Designing a minibinder against a DUF6985 domain-containing protein

The target is a DUF6985 domain-containing protein from Eubacteriales.

Target sequence: MSKEKFLIWGRAFELNVQYDCYEDEDILPAQKVAFAFFKGEADHILNSDQEIKKYCLENNGAEIGEVIDNIFKYVIPVSIFVKRDEKKHVVAVMCNYKFDIEHGIALLFVNEKLVQIGSQDIVS

Starting binder sequence: MNEKSRRYLRMILENVGLRDFYRKVEKEDIDTALKILKELRKDLKKDKSLSDQEYIQAEFAVETVIEILEKEQ

Co-folded model of the target and the binder:
Amino acid sequence: MSKEKFLIWGRAFELNVQYDCYEDEDILPAQKVAFAFFKGEADHILNSDQEIKKYCLENNGAEIGEVIDNIFKYVIPVSIFVKRDEKKHVVAVMCNYKFDIEHGIALLFVNEKLVQIGSQDIVS
Amino acid sequence: MNEKSRRYLRMILENVGLRDFYRKVEKEDIDTALKILKELRKDLKKDKSLSDQEYIQAEFAVETVIEILEKEQ
Repeated sequence: MSKEKFLIWGRAFELNVQYDCYEDEDILPAQKVAFAFFKGEADHILNSDQEIKKYCLENNGAEIGEVIDNIFKYVIPVSIFVKRDEKKHVVAVMCNYKFDIEHGIALLFVNEKLVQIGSQDIVS
Repeated sequence: MNEKSRRYLRMILENVGLRDFYRKVEKEDIDTALKILKELRKDLKKDKSLSDQEYIQAEFAVETVIEILEKEQ
């Protein structure tokens, strides 16, 4: 189990990196490449909290109000998940979410671009 | 407290290394549990030994469990 350091929405996190693989198989070379590209772009693609704030306000604006000053009141990054894919770099930032303790939030990146924010089910 | 709240408190507190606090509150009534958790919240703000990440995670966890219990009340 490897840990990596990330700057996420302006704060430093040390997160476990989990690779999607079968019990009796090794991590694919493609998964190692996917993480390397993600890590190389991480400072750029994980800098802004604009999209995660928008998600929270759209889904739980009634509980939050109109503005989020501190995203970490609602969303805490906890791990990185690298999907098993040989053609695309599919990497998710898995987070705890105040308003959905059971399913949390995943930020899903494909080829170093954020394509979806949703419950952790979007990663399956 | 009800079963769902107990499960969430355990999950949330243990994930941030506050298992000992979960054990303190799991057998208490809601009013006593809230007093304990609110004192923990105060103590977290004064604890200079916590890293930034540790503080952020603990604050999130404690605030969340306080809200869960206040809602059950």

All structures and effects on binding described here are a model's predictions, and none has been measured.

Is the I12P variant a better binder than the starting design, which serves as the first template? No, it is predicted to be a far poorer one, and the template stays. Ile12, in the binder's first helix, rests against the target's Ile101. With proline there, the model finds no reliable way to dock the binder. Proline lacks a backbone amide hydrogen and tends to break helices, so the edit probably disturbs the helix as well as removing a hydrophobic contact.

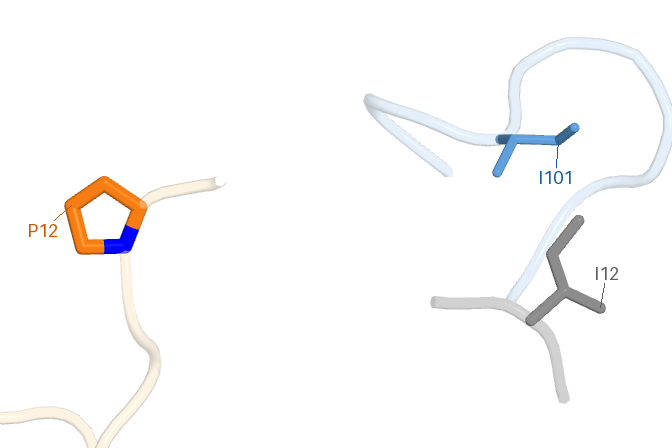
I12P near target Ile101, with the variant laid onto the earlier pose, the old side chain in gray, the new one in orange and target residues in blue. The close-ups each come from a single predicted structure, whose polar contacts are dashed; the text goes by what most predictions agree on, which may be fewer bonds.

Would I30K together with E67D be a step backward? No, it is a predicted step forward, and this variant becomes the template. Position 30, in the binder's third helix, has no lasting contact with the target as either isoleucine or lysine. Glu67, in the fourth helix, forms a salt bridge with the target's Lys98, whereas the shorter Asp67 keeps the charge but simply lies against that lysine. These contacts do not explain the gain, and this variant cannot separate the two edits.

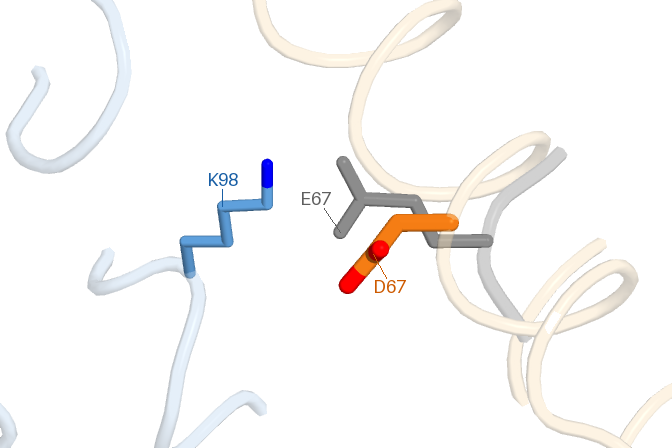
E67D beside target Lys98.

Which binds more strongly, the G17I variant or the template? Neither, as they look equivalent in the prediction, so the template keeps Gly17. This position lies in a binder loop, and neither glycine nor isoleucine makes a steady contact with the target. The added hydrophobic side chain apparently has nothing to engage in this pose.

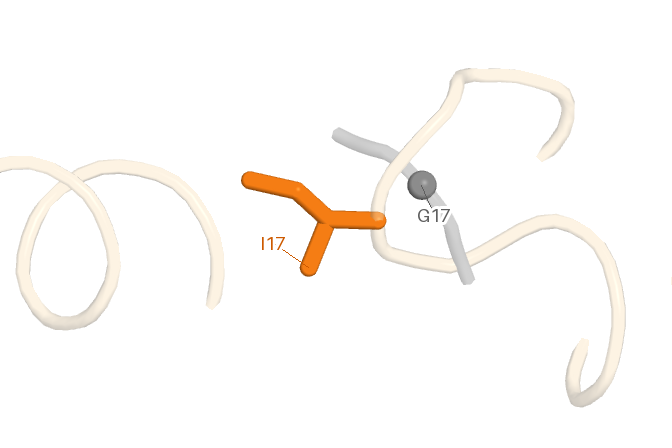
G17I, with no target residue close enough to be drawn.

True or false: Q53V would impair recognition of the target. True, predicted recognition is badly impaired, and the edit is dropped. Gln53, in the binder's fourth helix, lies against the target's Phe13 and hydrogen bonds to the backbone of Glu14 in the same strand. Valine still touches Phe13, but its side chain cannot hydrogen bond. The lost bond is the likely cost, perhaps along with valine's weaker preference for helices.

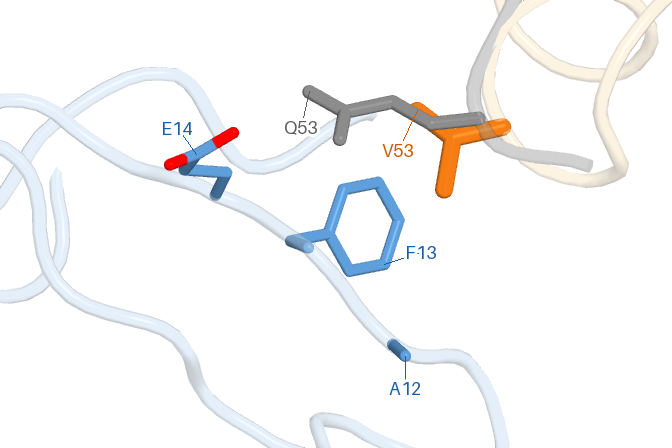
Q53V beside target Ala12, Phe13 and Glu14.

Does L18I undermine what the template already does well? No, it builds on it, with better predicted binding, and Ile18 joins the template. Neither leucine nor isoleucine at this position in the binder's second helix touches the target consistently, so the contacts offer no explanation. Moving the branch closer to the backbone may alter how the binder packs internally.

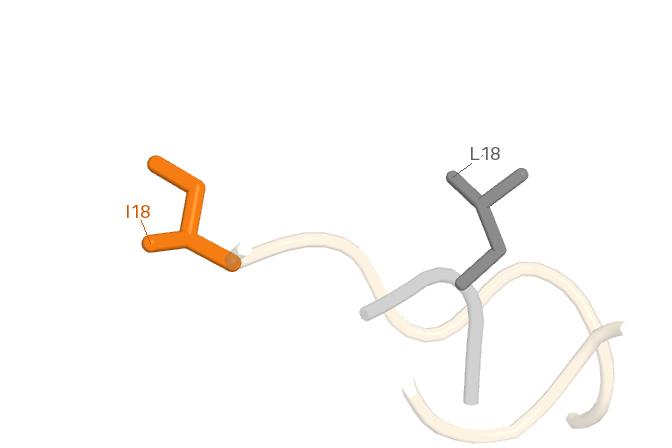
L18I, with the old binder laid onto the new pose and no target residue close enough to be drawn.

Does F60Y confer improved recognition of the target? Yes, predicted recognition improves, and Tyr60 is carried forward. Phe60, in the binder's fourth helix, nestles among the target's Lys73, Tyr74, Ile76, Asn96, Tyr97 and Lys98. Tyrosine keeps most of that packing and adds hydrogen bonds to the backbone of Tyr97 and Lys98. In this template the site seems to accept the hydroxyl because backbone partners lie within reach.

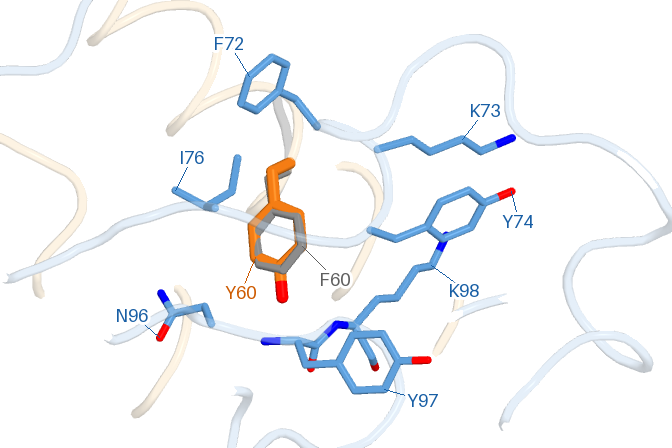
F60Y among target Phe72, Lys73, Tyr74, Ile76, Asn96, Tyr97 and Lys98.

Is the variant with R7N and Q53I a better binder than the template? No, it is expected to be much poorer, and neither edit is kept. Arg7, in the binder's first helix, forms a salt bridge with the target's Glu102, while the shorter, neutral asparagine makes no steady contact. Ile53 touches the target's Ala12 and Phe13 but gives up the bond to the Glu14 backbone. The pose shifts, with binder Tyr8 leaving target Ile101 and Glu102 as binder Ile18 and Arg19 move in. The loss at position 53 echoes Q53V, although either edit could contribute here.

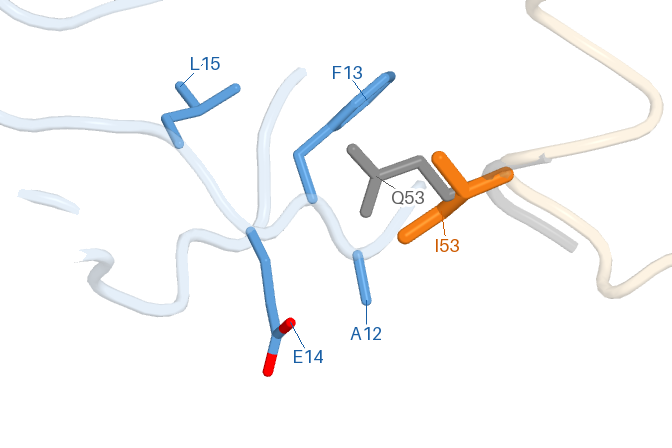
Q53I beside target Ala12, Phe13, Glu14 and Leu15.

Would G17I be a step backward now that the template carries Ile18 and Tyr60? Yes, modelled binding worsens, and Gly17 stays. Once again neither residue at this binder loop position holds a contact with the target, so the interface does not account for the result. Isoleucine allows fewer backbone shapes than glycine, and the cost of that may depend on the surrounding sequence.

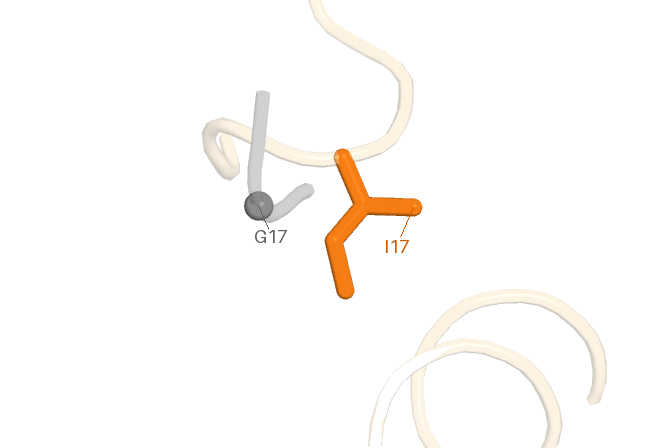
G17I, with no target residue near enough to appear.

Which binds more strongly, the template or a variant with M11W and D52Y? The template does, by a wide predicted margin, and it is retained. Met11, in the binder's first helix, touches the target's Ile101, a contact that the bulky tryptophan does not keep. Asp52, in the fourth helix, forms a salt bridge with the target's Arg11. Tyrosine can lie against that arginine and hydrogen bond to it, but offers no opposite charge. The binder also shifts, losing its Arg7 and Tyr8 contacts while its Ile18 reaches target Asn96 and Ile101. Either edit, or both, could be responsible.

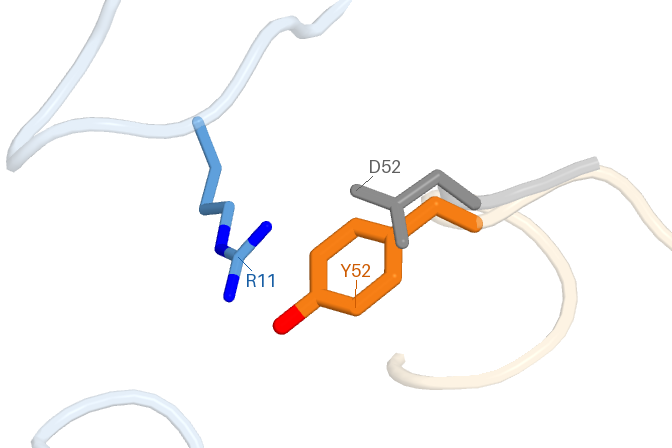
D52Y beside target Arg11.

True or false: Y8N with D52Y would impair recognition. True, the predicted damage is severe, and both edits are discarded. Tyr8, in the binder's first helix, lies against the target's Ile101 and Glu102 and hydrogen bonds to the glutamate. Asparagine is much smaller, and Tyr52 again removes the charge that pairs with target Arg11. No dependable pose emerges, plausibly because two separate attachment points are weakened at once.

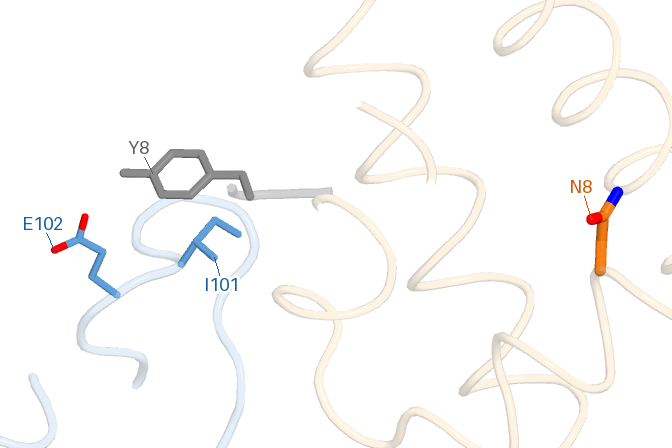
Y8N near target Ile101 and Glu102, with the variant laid onto the earlier pose.

Does I56L undermine the template? No, it keeps pace in the prediction, though without a gain the template keeps Ile56. In the binder's fourth helix, isoleucine and leucine both fit against the target's Arg11, Phe13 and Phe72, although binder Tyr60 loses its contact with target Lys73 in the variant. This largely hydrophobic patch appears to tolerate a different shape of the same size.

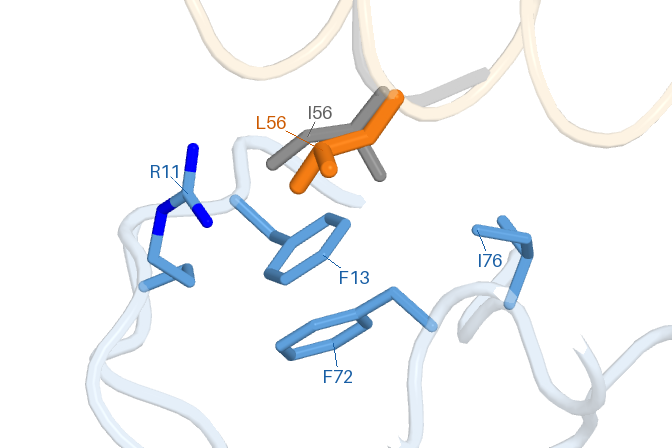
I56L beside target Arg11, Phe13, Phe72 and Ile76.

Do Q57V and T64W together confer improved recognition? No, predicted recognition worsens sharply, and the template is unchanged. Both lie in the binder's fourth helix. Position 57 only grazes the target's Ile76 before and after. Thr64 touches target Lys98, whereas tryptophan spreads across Lys73 to Ile76 and Asn96 to Lys98, and hydrogen bonds to the Lys73 backbone. This is much the same site that binder Tyr60 occupies in the template. The pose shifts, and binder Arg7 and Tyr8 lose their partners as Ile18 and Arg19 gain new ones. Crowding by the large ring is a plausible cause, though Q57V cannot be excluded.

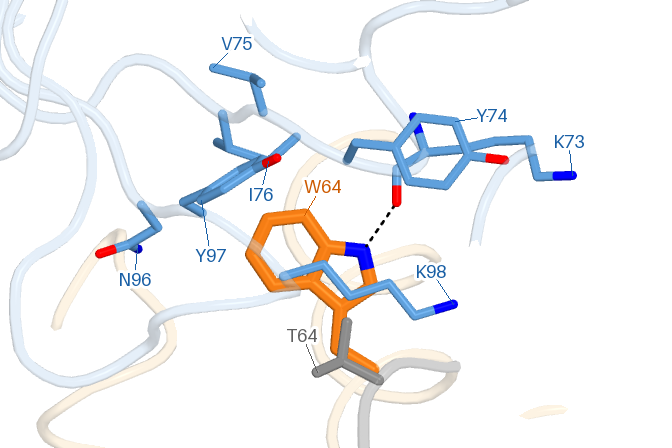
T64W among target Lys73, Tyr74, Val75, Ile76, Asn96, Tyr97 and Lys98.

Is the variant with M11L and I56V a better binder than the template? No, it is computed to be poorer, and it is set aside. Leucine at binder position 11 only brushes the target's Ile101, where the longer methionine makes a fuller contact. Val56 still meets target Arg11, Phe13 and Phe72 and also touches Ile76, but it is smaller than isoleucine. Looser packing at either site could explain the decline.

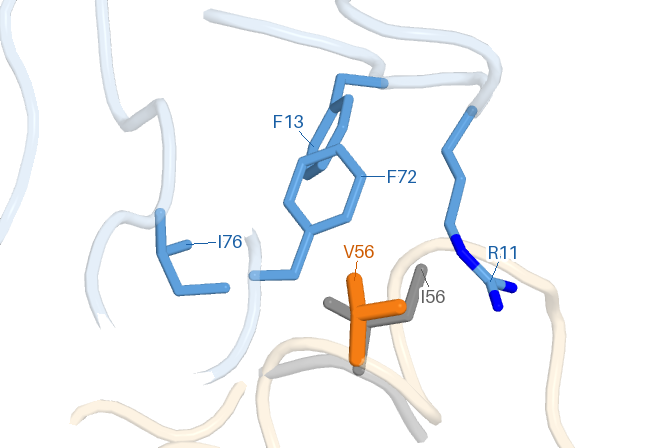
I56V beside target Arg11, Phe13, Phe72 and Ile76.

Would Y8W be a step backward? Yes, predicted binding worsens, so Tyr8 remains. Tryptophan keeps neither the tyrosine's packing on target Ile101 and Glu102 nor its hydrogen bond to Glu102. The pose shifts, and binder Arg7, Met11 and Ile12 lose their contacts too, while Ile18 and Arg19 move onto the target. The larger ring, which has no hydroxyl, seems unable to hold the first helix against this target loop.

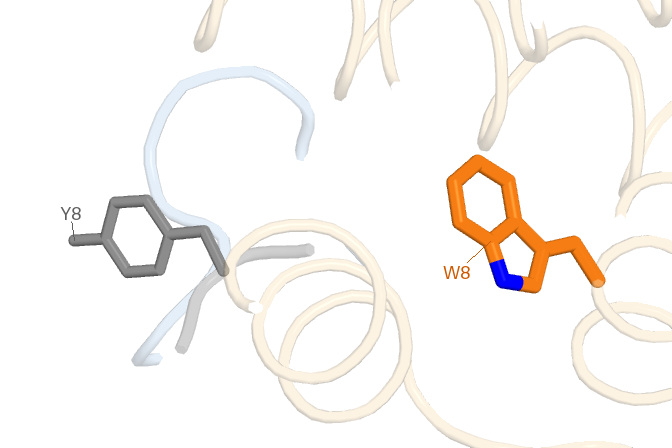
Y8W, with the old binder laid onto the new pose and no target residue close enough to be drawn.

Which binds more strongly, the Y60Q variant or the template? The template is predicted to be far stronger, and it stays. Binder Gln60 hydrogen bonds to the backbone of the target's Tyr74 and touches Ile76, but the ring's broad packing and the bonds to the Tyr97 and Lys98 backbone are gone. Binder Asp67 also loses target Lys98, while Met11 picks up Glu102. Since phenylalanine and tyrosine both serve here, filling the site with an aromatic ring probably matters more than supplying a polar group.

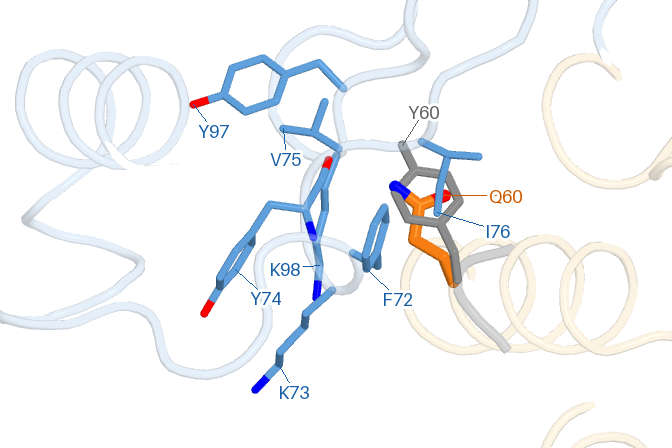
Y60Q among target Phe72, Lys73, Tyr74, Val75, Ile76, Tyr97 and Lys98.

True or false: G17I combined with Y60F would impair recognition. False, predicted recognition improves greatly, and this variant becomes the template. Binder Phe60 gives up the hydroxyl's backbone bonds and again packs against the target's Tyr97 along with the rest of its site. Ile17 only skims target Asn96, but its binder neighbors Val16 and Ile18 now make backbone hydrogen bonds to that residue, and Ile18 also packs against it. Binder Arg7 and Tyr8 lose their contacts with the Ile101 and Glu102 loop.

Neither edit explains this alone, since G17I is unfavorable alongside Tyr60, and Phe60 trails Tyr60 when position 17 is glycine. The earlier pairing of Ile17 with Phe60, which brings no gain, has Leu18. The inference is that Ile17, Ile18 and Phe60 cooperate to settle the binder's loop against Asn96.

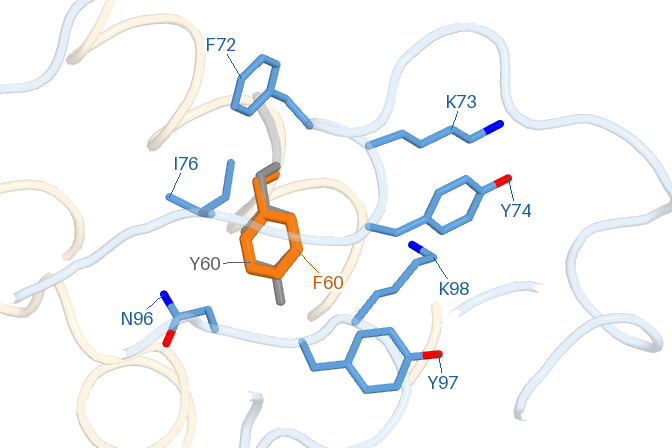
Y60F among target Phe72, Lys73, Tyr74, Ile76, Asn96, Tyr97 and Lys98.

Does D67E undermine what the template does well? Yes, it undermines predicted binding heavily, and Asp67 is kept. In this template binder Asp67 forms a salt bridge with the target's Lys98, and glutamate forms one too. The difference lies elsewhere: binder Val16 and Ile18 lose their hold on target Asn96, and Tyr8 returns to Ile101. The extra methylene may change the spacing enough to disfavor the arrangement at Asn96, so keeping a salt bridge is no guarantee of keeping the interface.

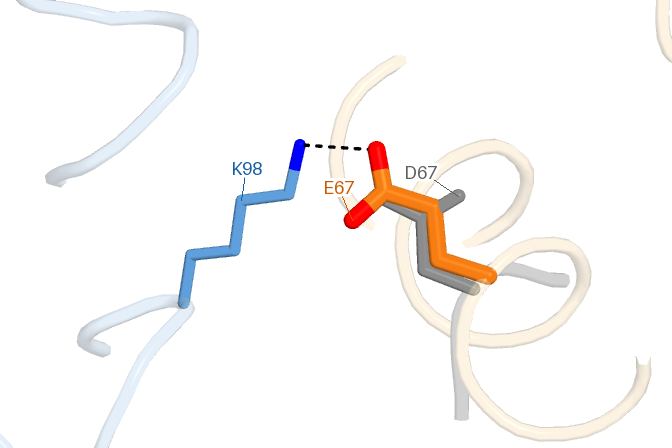
D67E beside target Lys98.

The best design overall carries G17I, L18I, I30K and E67D, with position 60 back at phenylalanine. It is predicted to bind far better than the starting design, and its interface is modelled with confidence.

Final binder sequence: MNEKSRRYLRMILENVIIRDFYRKVEKEDKDTALKILKELRKDLKKDKSLSDQEYIQAEFAVETVIDILEKEQ

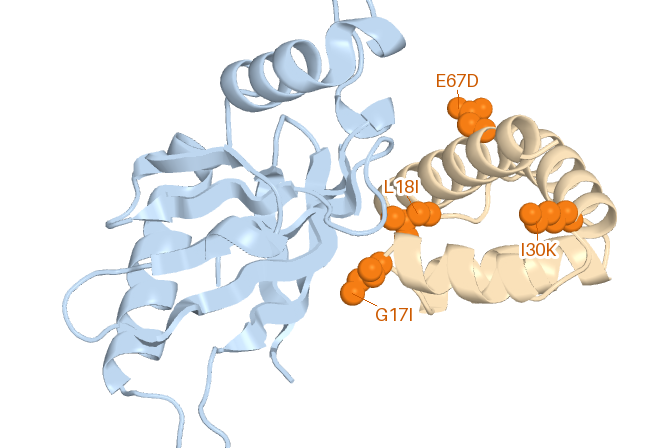
The whole final complex, with the target in pale blue, the binder in pale orange and side chains that differ from the start as orange spheres.

For this target, the predictions favor a binder anchored by its fourth helix. Position 60 needs an aromatic ring for the site lined by target Lys73, Tyr74, Ile76 and Asn96 to Lys98, with phenylalanine preferred when Ile17 and Ile18 are both present. Binder Gln53 supplies a hydrogen bond to the target's Glu14 backbone, Asp52 pairs with target Arg11, and isoleucine or leucine at 56 covers target Arg11 and Phe72. At target Lys98, the favored partners are the short, acidic Asp67 and a modest residue such as Thr64.

The predictions also favor a second grip from the binder's loop and second helix. The backbone of Val16 and Ile18 bonds to target Asn96, while the nonpolar surfaces of Ile18 and Tyr22, joined by Ile68 from the fourth helix, cover target Ile101. Binder Arg19 hydrogen bonds to the backbone of target Glu102, and Arg23 pairs with its charge.

The predictions argue against proline at binder position 12, tryptophan at 8, a branched hydrophobic residue at 53, glutamine at 60 and glutamate at 67. Tyrosine at 52 and tryptophan at 11 or 64 are also suspect, though each is seen only alongside another edit.